A tryptophan on a helix of the CdiI immunity protein domain-containing protein from Gimesia supplied the largest side chain in the site chosen for an 81-residue minibinder.

The target sequence was: MSQTSEATKGDRMAAEDLIGMVDTTYEYFGALGDWHQDPDGVDAVHEVRDRMVRDLEMFEGDPSKSEVAELCREWRALRIELRGEATYPPDMFIESVCQVIEIS

The starting binder was: SIEEVLEEIEEIAEEVIEEVKKEKKEIKEEGDDDEEDEKLEILLINAHKSVDYMLEVAQKHKSKDIAKEVRKFMKKVAKIL

Co-folded model of the target and the binder:
Amino acid sequence: MSQTSEATKGDRMAAEDLIGMVDTTYEYFGALGDWHQDPDGVDAVHEVRDRMVRDLEMFEGDPSKSEVAELCREWRALRIELRGEATYPPDMFIESVCQVIEIS
Amino acid sequence: SIEEVLEEIEEIAEEVIEEVKKEKKEIKEEGDDDEEDEKLEILLINAHKSVDYMLEVAQKHKSKDIAKEVRKFMKKVAKIL
């Protein structure tokens, strides 16, 4: 069995792990939204999730913590564009994703 | 104490998970759901409040253990639903 191990600095975050955090949060909010029968909220969360995944996939390697912090700032700015739309919400989804990433 | 906070978070998570399982089972067995929809709405609000609380505490304490527990909770709820 071949095994590859590269030492990396602790100030980078694996893009795959970040996408996993987005998807875990998305599955939670999507499942709750489907159950609550709020299709407009579910659609808005889906679109934000797609944007977040695309943003993370644009890194060829693992982003630094400062690059991740900048993404979280950009994602939180999306809440302004969605204001007046959802009460279940992409706003809560965005904040939850950002907090999960920031404490990791 | 982080250990006391973590125990509290695990208790909240287990309570919410059990309520989600119970409500989903009742809806599946009963079929119709105006009254069950109301119960589910309250449960979903409490689940969101619980996640917000857990994340706020995890950030305040900078605790990866609490963060892992929050992610575990979200995965379990999503799997049940």

All structures and binding outcomes described here were computed predictions, and none was measured experimentally.

Initially, the binder's second and third helices lay across the target from that tryptophan, Trp35, past Leu32 and Tyr28 to Val100 and Ile103, while its first helix also reached Trp35. Each candidate carried one or two replacements in the parent, the best binder up to that point.

L55A was predicted to weaken binding. Leu55, on the binder's second helix, had rested against target Ser96, Gln99 and Val100, and the candidate could not be placed with confidence. Alanine was probably too short to cover that surface.

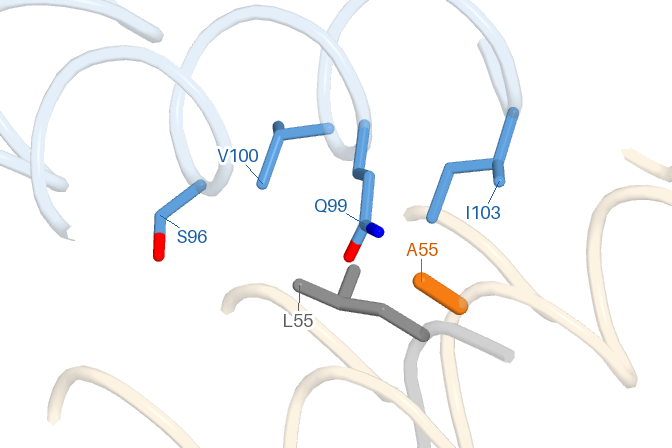
L55A is shown beside target Ser96, Gln99, Val100 and Ile103, with the old side chain gray, the new one orange and target residues blue. These views use one predicted model apiece and draw its polar contacts as dashes; the text follows the consensus of the predictions, so the two can differ.

K64T with A78Q was expected to reduce affinity. On the third helix, binder Lys64 had grazed target Ile103 and Ser104, while Ala78 sat against target Glu27. No reliable complex emerged. Glutamine may have crowded the space alanine occupied, but the two effects could not be separated.

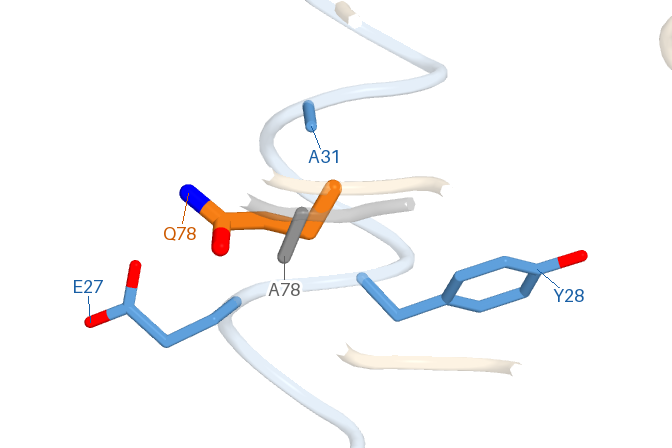
A78Q is shown with target Glu27, Tyr28 and Ala31.

L55M left predicted affinity essentially unchanged, and the parent was kept. Methionine still met target Gln99 and Val100 and exchanged Ser96 for Ile103, while binder Leu44 and Leu81 lost target His36 and Leu32, respectively. Another long nonpolar side chain could apparently serve where alanine had not.

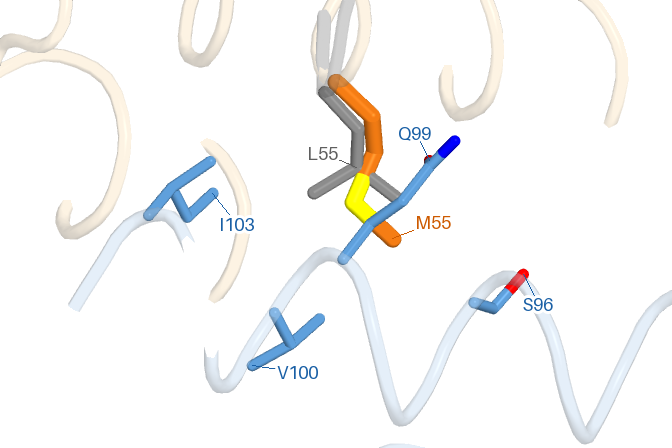
L55M is shown with target Ser96, Gln99, Val100 and Ile103.

The candidate carrying H48F and K79E was predicted to bind more tightly and became the parent. On the second helix, Phe48 kept histidine's contacts with target Phe29, Tyr88 and Met92 and added Leu32, which binder Ala47 now also touched. A phenyl ring plausibly suited this hydrophobic pocket better than the polar imidazole. Binder position 79 had no persistent contact in either form, although a contribution from its charge reversal could not be excluded.

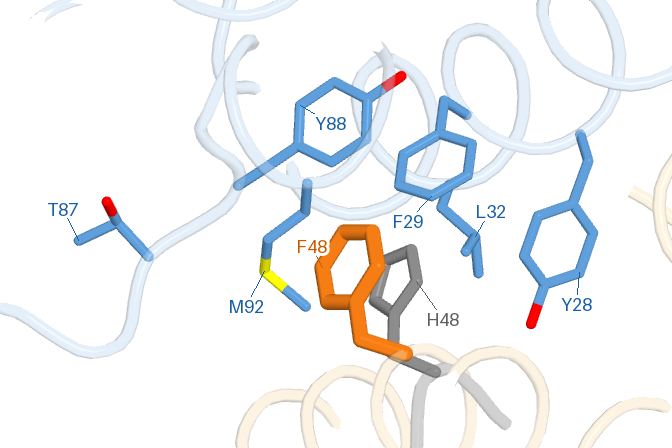
H48F is shown among target Phe29, Leu32, Tyr88 and Met92.

Together, L40M and L55N were expected to reduce affinity sharply. Leu40, on the binder's second helix, had lain against target Trp35, and the candidate had no dependable binding orientation. Given the alanine result, short, polar asparagine at binder position 55 was a likely cause, though Met40 was not tested alone.

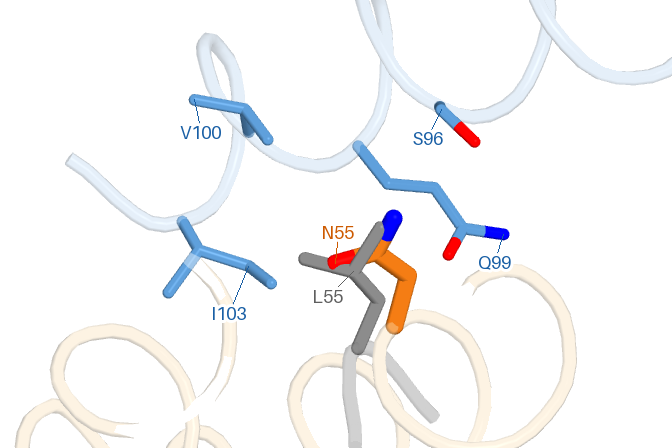
L55N is shown with target Ser96, Gln99 and Val100.

With Q59H and L81Y, the candidate was less likely to bind, by the model. Binder Gln59 had touched target Ile103, and the terminal Leu81 had nestled against target Ala31, Leu32 and Trp35. Either new ring might have fitted poorly, but the predicted complex was too uncertain to say.

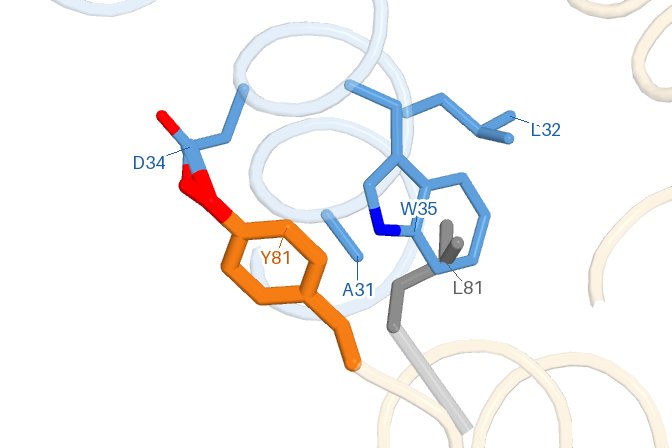
L81Y is shown with target Ala31, Leu32 and Trp35.

L44K was predicted to weaken binding greatly. From the second helix, binder Leu44 had contacted target Leu32, Trp35 and His36, and with lysine no convincing arrangement was found. Burying a charge against this largely nonpolar patch was probably costly.

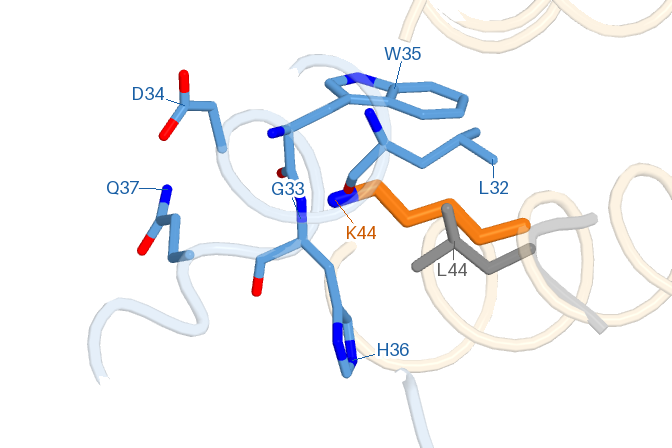
L44K is shown laid onto the parent's pose, near target Leu32, Trp35 and His36.

R71L was expected to enhance affinity and was carried forward. On the binder's third helix, arginine had reached target Met21 and Val100; leucine kept both and added Thr24. Elsewhere, binder Val20 came against target Trp35. Leucine presumably offered the nonpolar contact of arginine's stem without its charged tip.

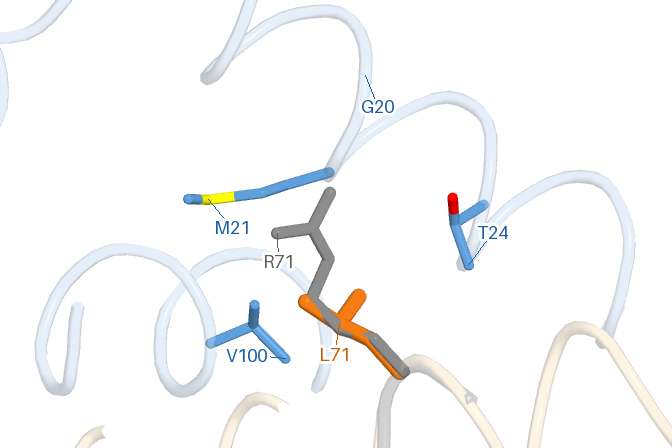
R71L is shown with target Met21, Thr24 and Val100.

The candidate combining L40E and M74L was predicted to bind far more weakly. Binder Leu40 had met target Trp35, and Met74, on the third helix, had spanned target Thr24, Thr25 and Tyr28. No trustworthy structure resulted. A carboxylate beside the indole ring, a branched side chain in place of flexible methionine, or both could have been responsible.

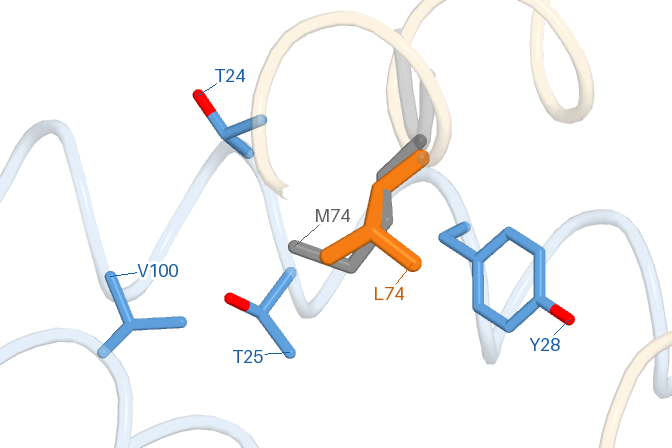
M74L is shown with target Thr24, Thr25 and Tyr28.

L44I with L81D was predicted to strengthen binding, and both entered the parent. Binder Ile44 touched target Leu32, Trp35 and His36, whereas leucine in the preceding parent had no longer reached Trp35. Asp81 gave up the terminal contacts with target Ala31, Leu32 and Trp35. Around that tryptophan, binder Val77 and Ile80 gained contact as Glu23 and Leu43 lost it. The benefit may have come from isoleucine's shape or from this wider repacking.

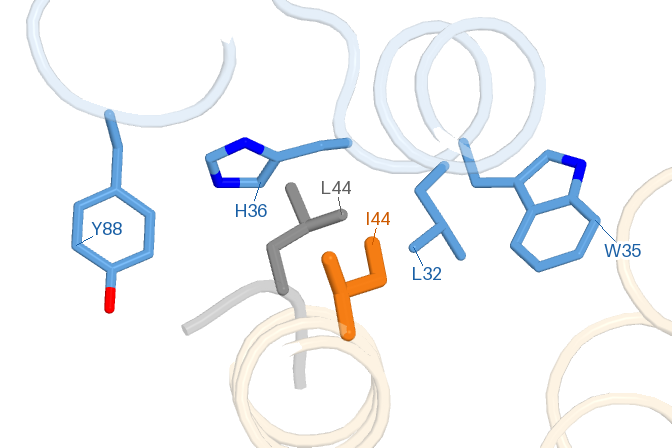
L44I is shown with target Leu32, Trp35 and His36.

I44K made the candidate much less likely to bind, by the model. Lysine only brushed target Leu32 and lost Trp35 and His36. Binder Val77 and Ile80 also left the tryptophan, although Leu55 gained target Ile103. As with L44K, the patch appeared to need a nonpolar partner.

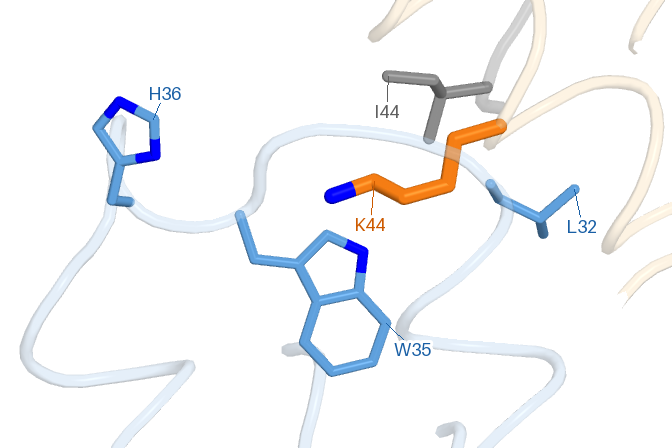
I44K is shown with target Leu32, Trp35 and His36.

A47F and L55I together were expected to reduce affinity markedly. Binder Ala47 had touched target Leu32 and formed a backbone hydrogen bond to Tyr28, an approach that probably left little room for a phenyl ring. Isoleucine might also have fitted target Ser96, Gln99 and Val100 less well than leucine. The candidate's placement was too uncertain to distinguish these causes.

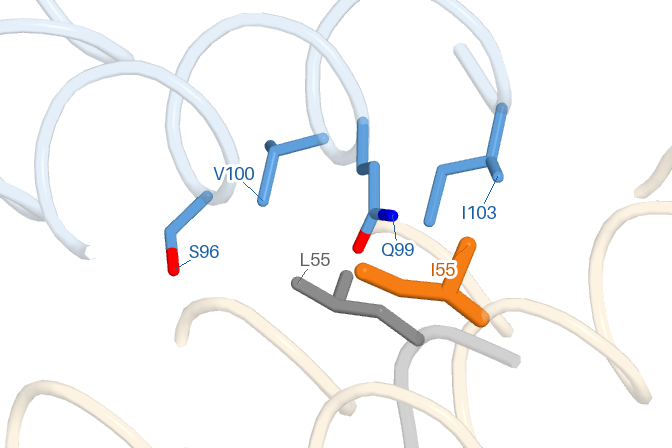
L55I is shown with target Ser96, Gln99 and Val100.

D81L was predicted to strengthen binding and gave the next parent. The restored leucine again covered target Ala31, Leu32 and Trp35, a nonpolar surface that aspartate had not engaged. Binder Glu23 returned to target Trp35 as Val77 and Ile80 withdrew, and binder Ala47 lost target Leu32. This implied that the earlier paired gain had come from L44I, in spite of L81D.

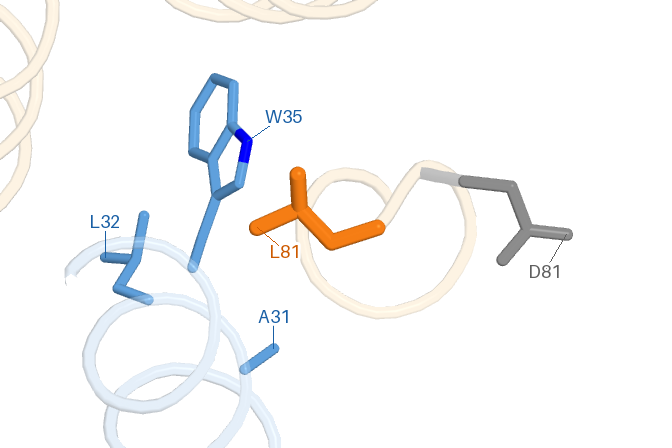
D81L is shown with target Ala31, Leu32 and Trp35.

With F73W, the candidate was predicted to bind much more weakly. Phe73, on the binder's third helix, had leaned on target Tyr28, but tryptophan made no lasting contact. Binder Lys62, Ser63 and Ala67 gained contacts at target Ile103 or Ser104, while binder Val20 and Glu23 lost target Trp35. The larger ring may have shifted the helices toward one end of the site.

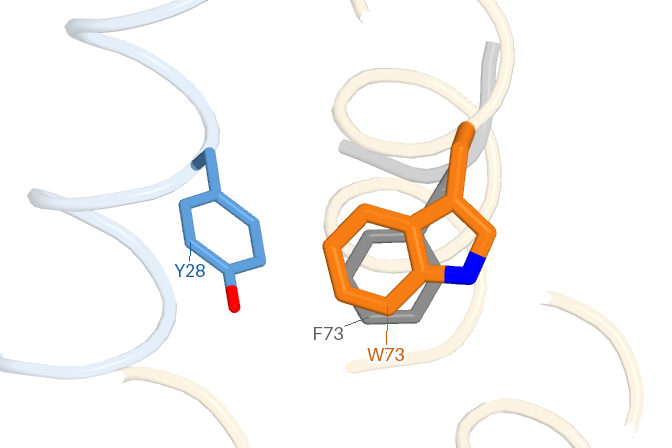
F73W is shown with target Tyr28.

E23I made no appreciable difference to expected affinity and was not retained. Both side chains reached target Trp35 from the binder's first helix, suggesting that glutamate's methylene groups already provided what this contact could offer.

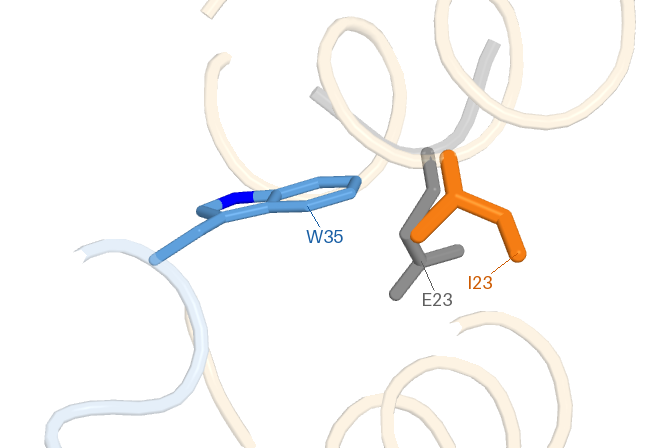
E23I is shown with target Trp35.

The pairing of L40A and E41Q was predicted to weaken binding severely. Binder Ala40 fell short of target Trp35, whereas Gln41 settled against target His36, which glutamate had only skimmed, and binder Ala47 gained target Leu32. Losing leucine's cover of the tryptophan seemed the likelier cause, although neither replacement was tested alone.

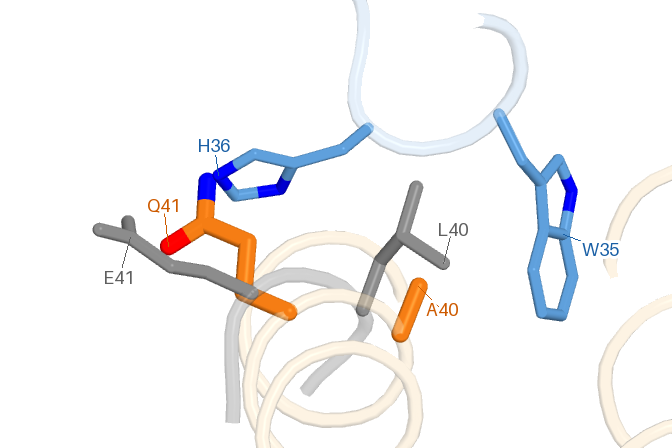
L40A and E41Q are shown with target Trp35 and His36.

F48H with M74K left the candidate far less likely to bind, by the model. Binder His48 kept target Tyr28, Phe29 and Met92 but lost Leu32 and Tyr88. Binder Lys74 stayed against target Thr25 and Tyr28 and formed hydrogen bonds to Thr25 and Ser96. Elsewhere, contacts were gained at target Ile103 and Ser104, but binder Val20 and Glu23 left target Trp35, and Leu55 left target Ser96. The new hydrogen bonds probably could not repay a partly buried charge and a less well filled pocket.

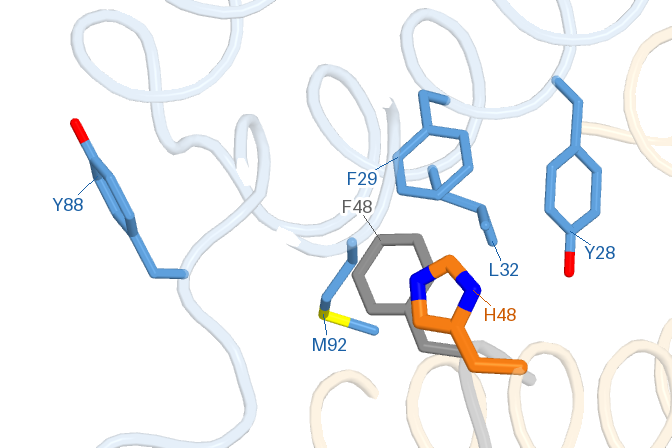
F48H is shown among target Tyr28, Phe29, Leu32, Tyr88 and Met92.

The best design overall was the parent produced by D81L. It differed from the start by L44I, H48F, R71L and K79E and was predicted to bind far more tightly, through a confidently modelled interface.

Its sequence was: SIEEVLEEIEEIAEEVIEEVKKEKKEIKEEGDDDEEDEKLEILIINAFKSVDYMLEVAQKHKSKDIAKEVLKFMKKVAEIL

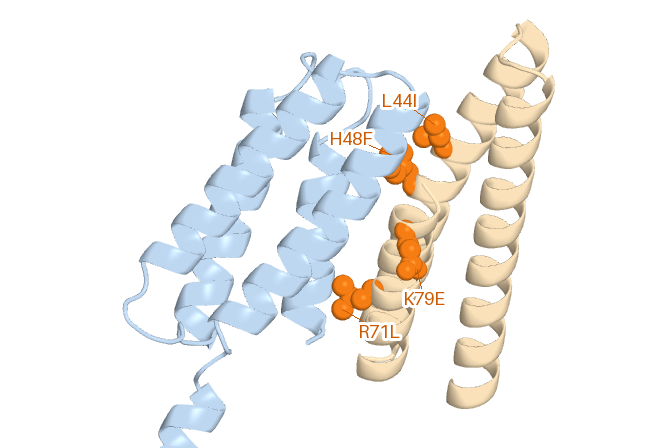
The final complex is shown with the target pale blue, the binder pale orange and side chains that differ from the start as orange spheres.

Taken together, the predictions favored a largely nonpolar binder face with closely matched side chain sizes. Target Trp35 and its neighbors were best served by leucine at binder positions 40 and 81 and isoleucine at 44, and the pocket of target Phe29, Leu32, Tyr88 and Met92 by phenylalanine at 48. Near target Val100, the preference was for leucine at binder position 71 and leucine or methionine at 55. Around target Tyr28, the predictions favored keeping the binder's small Ala47, aromatic Phe73 and flexible Met74. The evidence for binder positions 40, 47, 48 and 74 came only from paired replacements. The predictions disfavored charge against the nonpolar patches, shortened leucines and added bulk beside target Tyr28, even in candidates that gained hydrogen bonds.